Designing an antibody against the exposed strand of an anti-anti-sigma factor

An exposed β-strand poses a mixed chemical problem: its backbone offers hydrogen bonds, while its side chains call for both nonpolar and charged partners. On the anti-anti-sigma factor from Pseudonocardia, such a strand lies between an N-terminal loop and an arginine-bearing helix. The binder is an antibody Fv. All structures and effects on binding described here are computed rather than measured.

Target sequence: MTRPRPHTHVMLVEKREHPTGAVLLTIHGEIDAATSPALERRLRDYSGTTDRVVLDLREVTFLSVHAITMLTATHTHAASRGTALQLIVGRGSPVERALLVTDRLHPSPLAITITDER

Starting antibody: VH: QVQLVQSGAEVKKPGSSVKVSCKASGGTLSRYYISWVRQAPGQGLEWMGGIVPILGTANYAQKFQGRVTITADESTSTAYMELSSLRSEDTAVYYCARTRSDDDDDGFVLLDALGIWGQGTTVTVSS VL: QSALTQPASVSASPGQSITISCTGTSSNIGRGYFVSWYQQHPGKAPKLLIFDNKKRPSGVSHRFSGSKSGNTASLTISGLQAEDEADYYCASDLDLFGEVFGTGTKVTVL

Predicted complex (target, then binder):
């Protein structure tokens, strides 16, 4: 069984429940202005229904500034409803770089876990 | 609202192939995960494989790898499943099913439970 | 990838409650994959009853409830009615490309 490769402007999402009850979303592809609205809606749907949502971004190939802004706003919304948003990011990835550059300009409350694991 | 309409019943001989179609009406298939599930008489549901039409990549259960081909035509909202080298134990009802997702945005595909099912296509393989 | 294990049949009288178990392994239900439940009347396509372990689609009676603990999921049907006589299947999504169904449970309303 082979994993699909995301095409430009298509985001494939898998979901699992962590043993602790957290919702885990594994994202494949690009997160940008075209794909962000659907992701934002899904994250808002989980807000207030679980203590934690974990976004696994290790298979994300591109993360735009628009998407980072959306994630930051969603973090604030989720927190107001008792839901923590946590990001898993691959060390040395383009996503890590985008988050670090944006954080230098506008420090962000996003909870980020940097990992070498897949 | 969205309905999946499958092609009609087929009677086949051992060793031949069958191709079943699954067309969406009142909606689209292109950004959804489409699964093919079969059910032999008196037996349970068995997942065969699936596809996301806009990505064009199909995935297969190991049991069917090499005998099943799943394709889709996103422009006509139609998915296809072809099973080759038919045997009598392939006699079953074949269903297509689409994820339930309320996904209404371009570029988002969520793997999710199967909320919309076709009516099923009976394939009989006579020895 | 083995099928999820369900009891072959369950019987009860109208008005009673039944619970159908669905037992997987640490590689599917126990790994955190979500469980769904399907109802199938004879000659009909399956119908989704429960998704995400315990959520009901619009139009599904609240008499149906789901839960999950460890490697086991459960479907409870309360206030059993004649129309609940059907086959019931659990399913667990695997990773990106897989699903596994349970062995099926025939519910008989006495």
């Amino acid at each position: 069984m082979t994993r699909p490769r995301p095409h430009t402007h298509v985001m494939l999402v898998e979901k699992r429940e962590h043993p602790t009850g957290a919702v885990l979303l594994t994202i494949h592809g690009e997160i940008d202005a075209a794909t962000s609205p659907a992701l934002e809606r899904r994250l808002r749907d989980y807000s207030g229904t679980t203590d934690r949502v974990v976004l696994d971004l290790r298979e994300v190939t591109f993360l735009s500034v628009h998407a980072i802004t959306m994630l930051t706003a969603t973090h604030t919304h989720a927190a107001s409803r008792g839901t923590a948003l946590q990001l898993i990011v691959g060390r040395g990835s383009p996503v890590e770089r985008a988050l670090l550059v944006t954080d230098r300009l506008h420090p962000s409350p996003l909870a980020i876990t940097i990992t070498d694991e897949r | 609202q969205v309905q999946l309409v499958q092609s009609g019943a087929e009677v086949k001989k051992p060793g031949s192939s069958v191709k079943v179609s699954c067309k969406a009406s009142g909606g689209t298939l292109s950004r959804y995960y489409i699964s093919w599930v079969r059910q032999a008489p008196g037996q349970g549901l068995e997942w065969m494989g699936g596809i996301v039409p806009i990505l064009g990549t199909a995935n297969y259960a190991q049991k069917f790898q090499g005998r099943v081909t799943i394709t889709a035509d996103e422009s006509t909202s139609t998915a296809y499943m072809e099973l080759s080298s038919l045997r009598s134990e392939d006699t079953a009802v074949y269903y297509c099913a689409r994820t339930r997702s309320d996904d209404d945005d371009d570029g988002f595909v969520l793997l999710d439970a199967l909320g919309i099912w076709g009516q099923g296509t009976t394939v009989t393989v006579s020895s | 990838q083995s099928a999820l294990t369900q009891p072959a049949s369950v019987s009860a009288s109208p008005g009673q409650s039944i619970t159908i178990s669905c037992t997987g392994t640490s590689s599917n239900i126990g790994r955190g994959y979500f469980v769904s439940w399907y109802q199938q009347h004879p000659g009909k396509a399956p119908k989704l009853l429960i998704f995400d372990n315990k959520k009901r689609p619009s139009g599904v009676s609240h008499r149906f409830s789901g839960s999950k603990s460890g490697n086991t999921a459960s479907l409870t049907i309360s206030g059993l009615q004649a129309e609940d006589e059907a086959d019931y299947y659990c399913a667990s999504d695997l990773d990106l490309f897989g699903e596994v169904f349970g062995t099926g449970t025939k519910v008989t309303v006495l």

Heavy- and light-chain residues carry the prefixes H: and L:, and target residues have none. Numbering is sequential along each chain.

Initially, H:Gly107, H:Val109 and H:Leu111 of CDR-H3 pair with the backbone of Met11 and Val13, while H:Phe108 lies between strand and helix. H:Asp112 and L:Asp52 form salt bridges with Lys15. Each round mutates the parent sequence, meaning the best design so far, and only an improvement is carried forward.

In round 1, H:Asp106→Glu with L:Asp52→Ser would seem to leave predicted affinity where it was. Either heavy-chain acid only grazes Ala34. The serine replaces the salt bridge to Lys15 with a hydrogen bond, suggesting that a neutral polar partner can serve there.

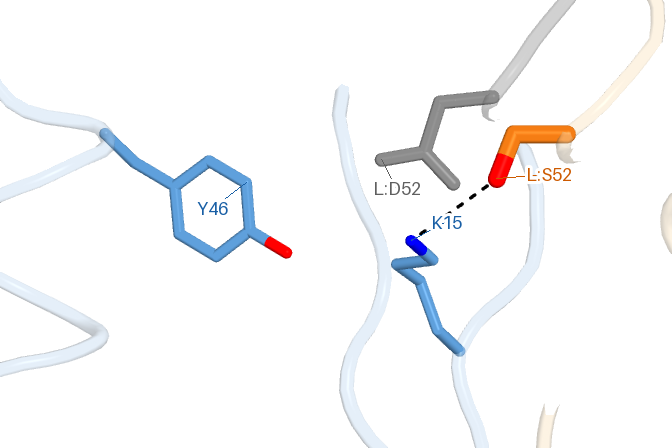
L:Asp52→Ser near Lys15 and Tyr46, with the old side chain gray, the new one orange and target residues blue. These views use one predicted model apiece and draw its polar contacts as dashes; the text follows the consensus of the predictions, so the two can differ.

Round 2 pairs H:Ile54→Phe with H:Leu110→Gln, and the variant is predicted to bind worse. The ring spreads over Pro6, His7, His9 and Val10, where isoleucine merely brushes His7. Glutamine keeps leucine's contacts with Val13 and Lys15 and hydrogen-bonds to Arg42, but the H:Asp112 salt bridge disappears. Burying a polar amide may cost more than the new contacts repay.

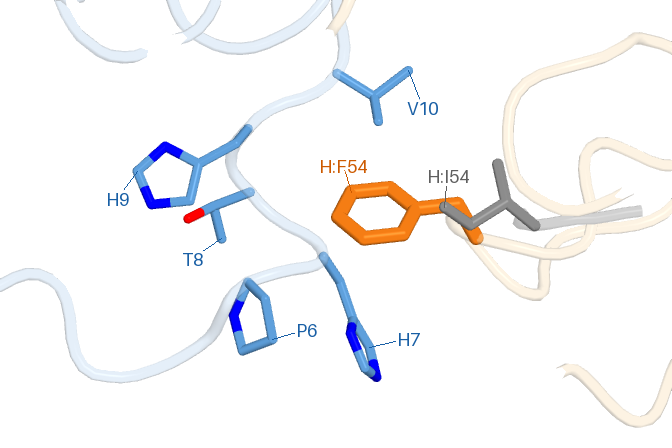
H:Ile54→Phe beside target residues Pro6 through Val10.

In round 3, the variant with H:Asn59→Asp, H:Asp112→Asn and L:Asn53→Trp performs far worse than the parent sequence in the prediction. It removes a charge facing Lys15 and an amide bonded to Glu17. The complex cannot be modelled reliably, so the cause remains uncertain.

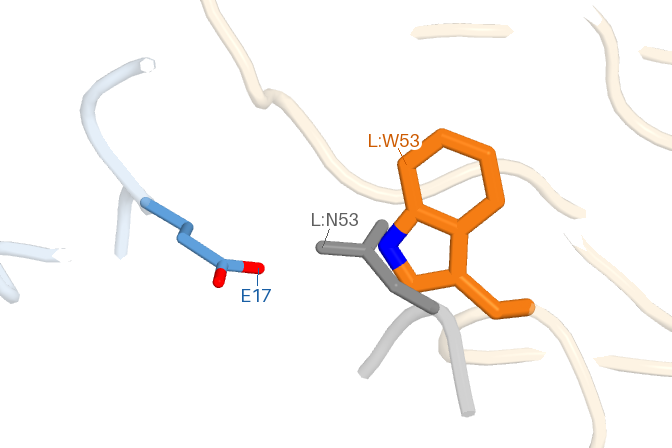
L:Asn53→Trp with the target's Glu17.

Round 4 combines H:Ile54→Val, L:Asp95→Thr and L:Gly98→Arg, and modelled binding is essentially unchanged. Valine settles against His7 and Val10, while H:Asp105 slips off Ala38. Neither light-chain position engages the target much before or after.

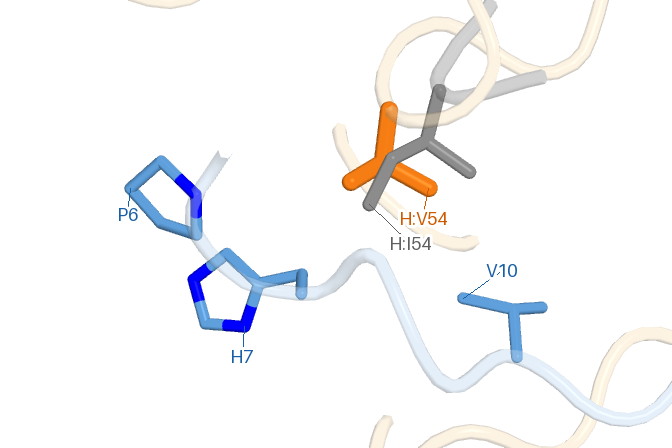
H:Ile54→Val near Pro6, His7 and Val10.

Against the parent sequence, H:Asn59→Gln and L:Gly98→Leu in round 5 are predicted to make a poorer binder. Neither the old nor the new residues touch the target consistently, so the contacts do not explain the loss.

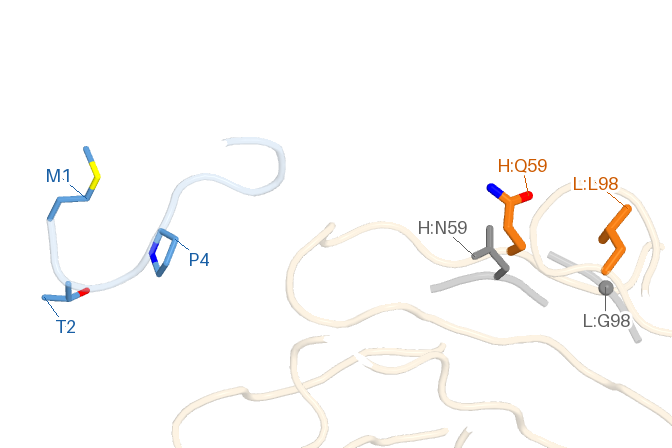
H:Asn59→Gln and L:Gly98→Leu with Met1, Thr2 and Pro4.

In round 6, H:Leu55→Asp with L:Glu99→Gln appears to raise predicted affinity. Leucine rests on His7 and Val10, whereas aspartate only skims Thr8 and Leu12, and the light-chain position makes no lasting contact. An acid may suit the arginine-containing N-terminal loop, but the contacts establish no cause. Both mutations enter the parent sequence.

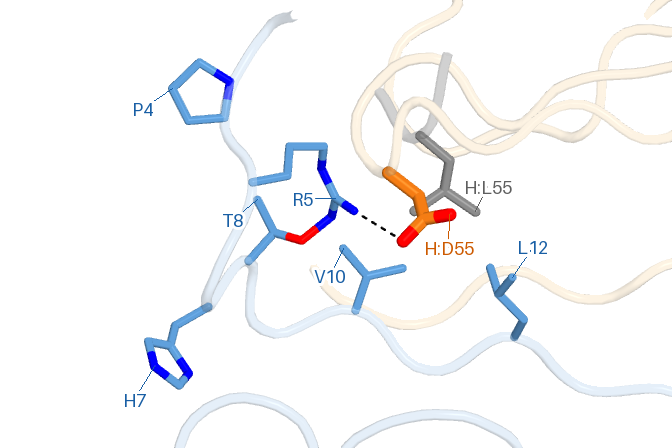
H:Leu55→Asp near Arg5, His7, Thr8, Val10 and Leu12.

Round 7 introduces H:Asp55→Glu and H:Phe108→His, giving a variant expected to bind worse. Glutamate reaches Val10. Phenylalanine touches Met11, Val13, Ala38, Leu39 and Arg42, but histidine retains only Met11 and Ala38. The smaller, more polar ring probably fills this hydrophobic patch less well.

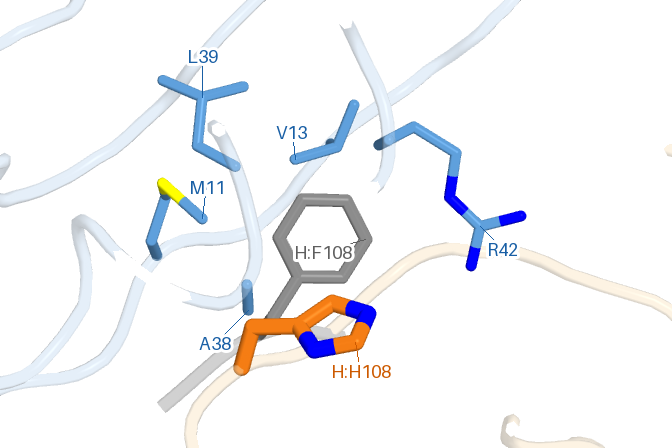
H:Phe108→His among Met11, Val13, Ala38, Leu39 and Arg42.

In round 8, the variant with H:Phe108→Tyr and L:Gly32→Glu is computed to perform on par with the parent sequence. Tyrosine loses Leu39 but keeps Met11, Val13 and Ala38 and hydrogen-bonds to Arg42, so another large aromatic seems acceptable. L:Glu32 preserves glycine's backbone bond to Glu17.

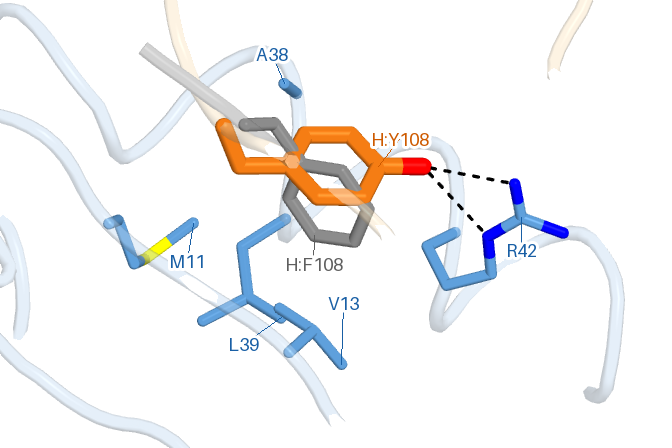
H:Phe108→Tyr among Met11, Val13, Ala38, Leu39 and Arg42.

Round 9 brings H:Leu111→Ile, L:Tyr33→Asn and L:Asp52→Ala, and predicted binding is severely impaired. Isoleucine maintains the backbone bond to Val13. However, asparagine gives up most of tyrosine's contact with Arg16, and alanine, unlike the earlier serine, offers Lys15 no polar partner. These losses plausibly outweigh a new salt bridge between L:Asp95 and Arg16.

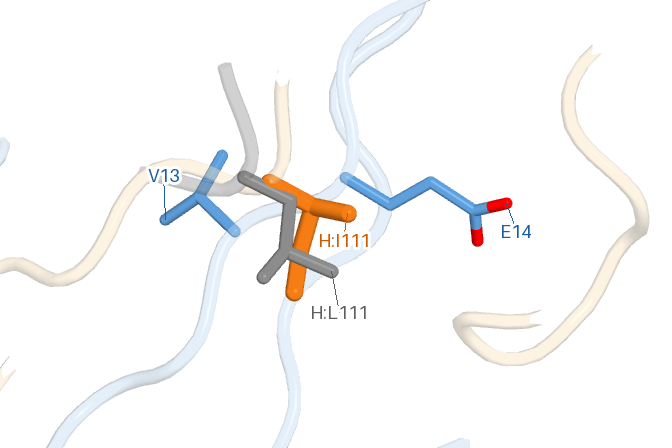
H:Leu111→Ile beside Val13 and Glu14.

In round 10, H:Ile54→Leu, H:Asp55→Tyr and H:Phe108→Arg are predicted to make a far poorer binder. Both new CDR-H2 residues touch Val10, but arginine leaves Met11 and Val13 for Ala34 and Thr35. The antibody shifts, breaking the backbone pairing of H:Val109 and the salt bridge from H:Asp105 to Arg41. A positive charge probably fits badly in a nonpolar patch bordered by arginines.

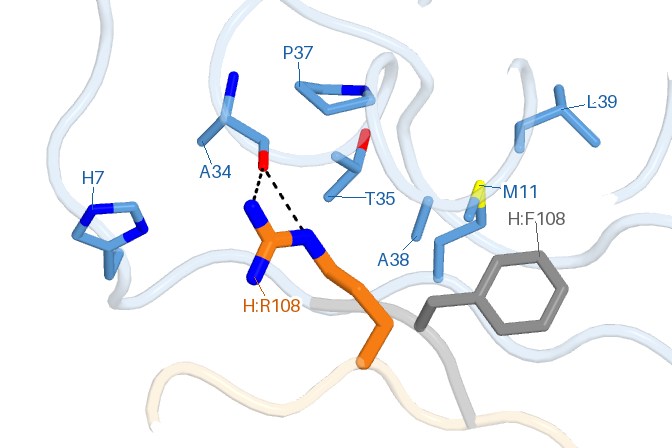
H:Phe108→Arg near Met11, Ala34, Thr35 and Ala38.

In round 11, H:Asp105→Leu, H:Leu110→Gln and L:Phe97→Leu would seem to lower predicted affinity. The salt bridge to Arg41 goes, as do the contacts that L:Phe97 makes in the parent sequence with Leu12, Glu14 and His28. Glutamine again bonds to Arg42 in a losing variant, although its own effect is not isolated.

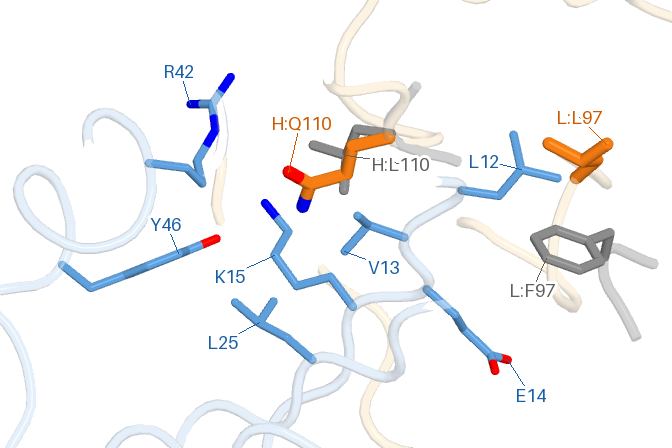
H:Leu110→Gln and L:Phe97→Leu with Leu12 through Lys15 and Arg42.

Round 12 combines H:Gly107→Tyr, L:Tyr33→Phe and L:Phe34→Gly, and the variant binds worse in the model. H:Tyr107 keeps the backbone bond to Met11 and adds Ala34 and Thr35, while L:Phe33 keeps Arg16 and adds Glu14. Glycine removes the ring covering Lys15, Arg16 and Glu17. Lys15 also loses H:Leu110 and H:Asp112 and now lies near L:Lys55, a possible source of repulsion.

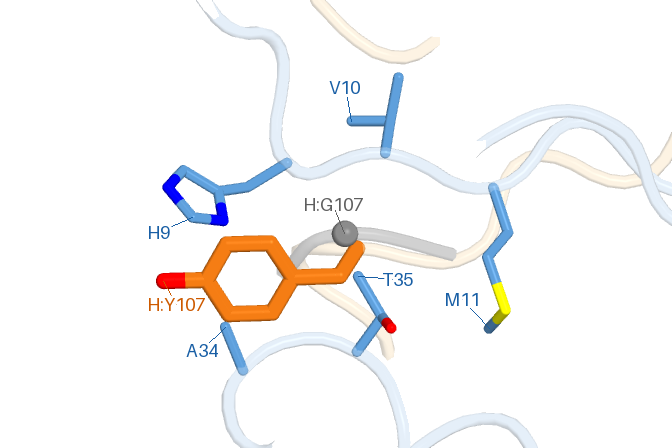
H:Gly107→Tyr near Met11, Ala34 and Thr35.

In round 13, the variant with H:Asp105→Glu, L:Asp52→Trp and L:Phe97→Leu is predicted to perform far worse than the parent sequence. A bulky indole replacing the acid beside Lys15 could obstruct the interface, but no dependable structure emerges to support that idea.

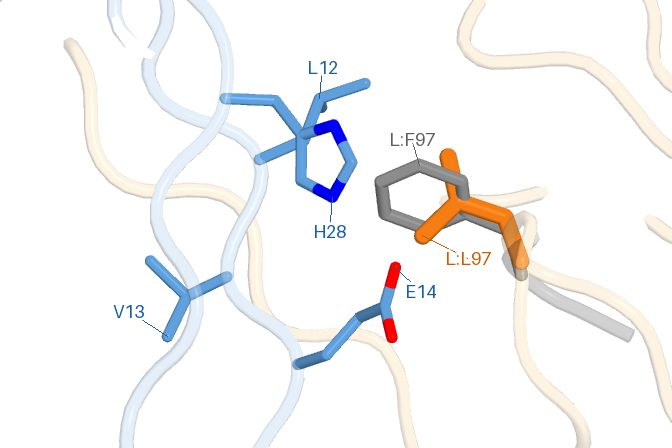
L:Phe97→Leu with Leu12, Val13, Glu14 and His28.

Round 14 makes H:Gly56→Glu and L:Phe34→Ala, and computed binding is about the same. The heavy-chain position has no stable contact either way. Alanine loses the ring's packing along Lys15 to Glu17, and both the H:Asp112 salt bridge and the bond from L:Asn53 to Glu17 lapse. The contacts do not explain this tolerance, which cautions against blaming round 12 on the missing ring alone.

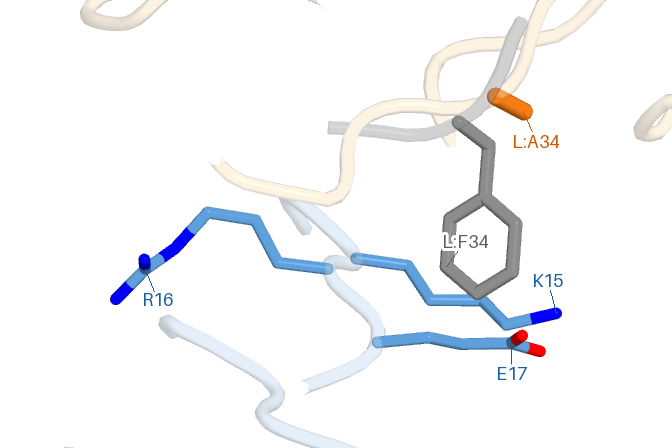
L:Phe34→Ala beside Lys15, Arg16 and Glu17.

Relative to the parent sequence, H:Gly56→Trp, H:Phe108→Val and L:Gly32→Asp in round 15 are expected to give a poorer binder. Tryptophan gains Pro6, and aspartate leans on Glu17 and His18. Valine touches Met11, Thr35 and Ala38 but loses Val13, Leu39 and Arg42, probably because it is too short to replace the ring.

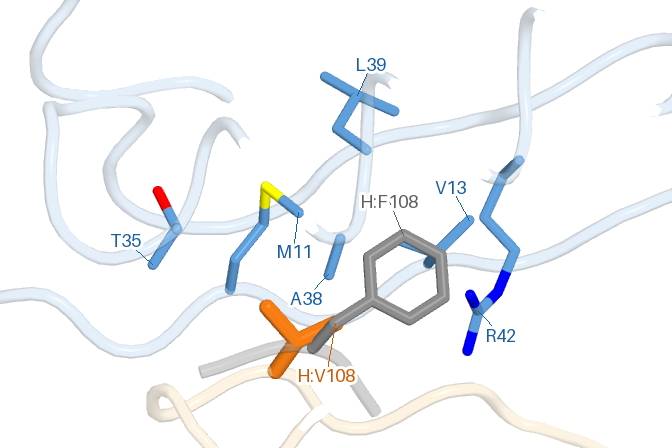
H:Phe108→Val among Met11, Val13, Thr35, Ala38, Leu39 and Arg42.

In round 16, H:Asp105→His, L:Asp95→Asn and L:Phe97→Leu appear to leave predicted affinity higher. Histidine forfeits the Arg41 salt bridge, and leucine trades the ring's strand contacts for a light touch on Met1 and Arg3. Where L:Asp95 only grazes Glu14, however, asparagine packs against it and hydrogen-bonds to the backbone of Lys15. Neutralizing an acid beside another acid is a plausible benefit, though it is not tested alone. All three mutations are kept.

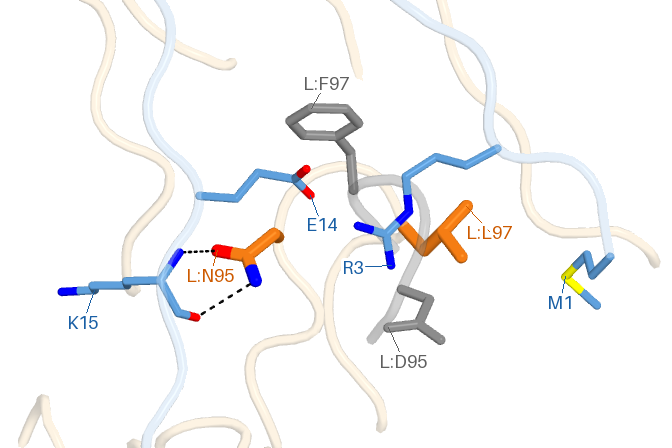
L:Phe97→Leu and L:Asp95→Asn near Met1, Arg3, Glu14 and Lys15, with the old binder overlaid on the new pose.

Round 17 applies H:Asp104→Glu, H:Asp112→Lys and L:Asp52→Glu, and modelled binding is greatly impaired. L:Glu52 still pairs with Lys15, but H:Lys112 cannot, and H:Glu104 loses a backbone hydrogen bond to Arg41. The antibody moves, with H:Leu110 bonding to the strand in place of H:Val109. Charge reversal beside Lys15 may drive this slippage.

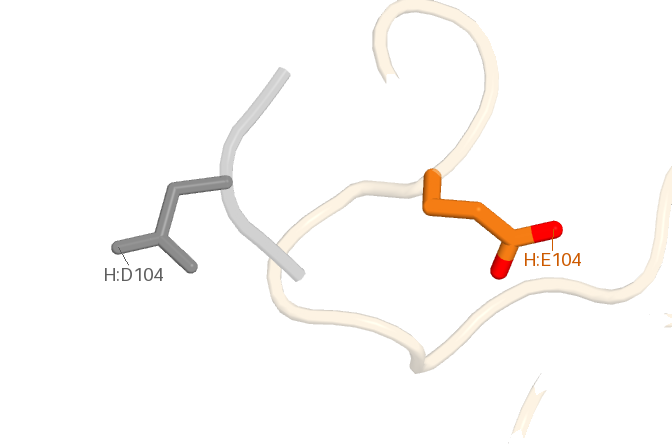
H:Asp104→Glu with the old binder overlaid on the new pose and no target residue near enough to draw.

The best design is that of round 16, carrying H:Leu55→Asp, H:Asp105→His, L:Asp95→Asn, L:Phe97→Leu and L:Glu99→Gln. It is predicted to bind far better than the starting antibody, and its interface is modelled with confidence.

Final antibody: VH: QVQLVQSGAEVKKPGSSVKVSCKASGGTLSRYYISWVRQAPGQGLEWMGGIVPIDGTANYAQKFQGRVTITADESTSTAYMELSSLRSEDTAVYYCARTRSDDDHDGFVLLDALGIWGQGTTVTVSS VL: QSALTQPASVSASPGQSITISCTGTSSNIGRGYFVSWYQQHPGKAPKLLIFDNKKRPSGVSHRFSGSKSGNTASLTISGLQAEDEADYYCASDLNLLGQVFGTGTKVTVL

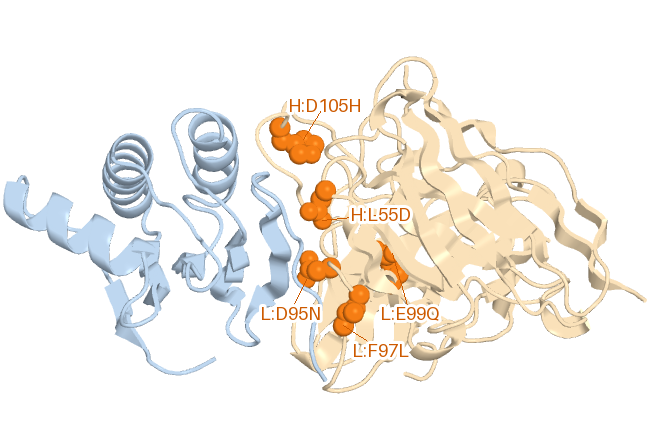
The final complex, with the target pale blue, the antibody pale orange and side chains that differ from the start as orange spheres.

The predictions favor a CDR-H3 that pairs with the backbone of Met11 and Val13 through H:Val109 and H:Leu111, with phenylalanine or tyrosine at H:108 and nonpolar leucine at H:110. Lys15 is best met by aspartate at H:112 and a small polar partner, aspartate or serine, at L:52. The favored design also keeps an aromatic at L:33 against Arg16, and L:Gly32, L:Asn53 and L:Lys68 around Glu17. Aspartate at H:55 and a neutral amide at L:95 accompany the predicted gains, though neither is isolated.

The changes to avoid, all judged in combination, are small or polar replacements such as valine, histidine or arginine at H:108, glutamine at H:110, loss or reversal of the charge at H:112, alanine or larger side chains such as tryptophan at L:52, and anything that displaces the strand pairing. Extra contacts at the rim do not rescue predicted binding when this core is disturbed.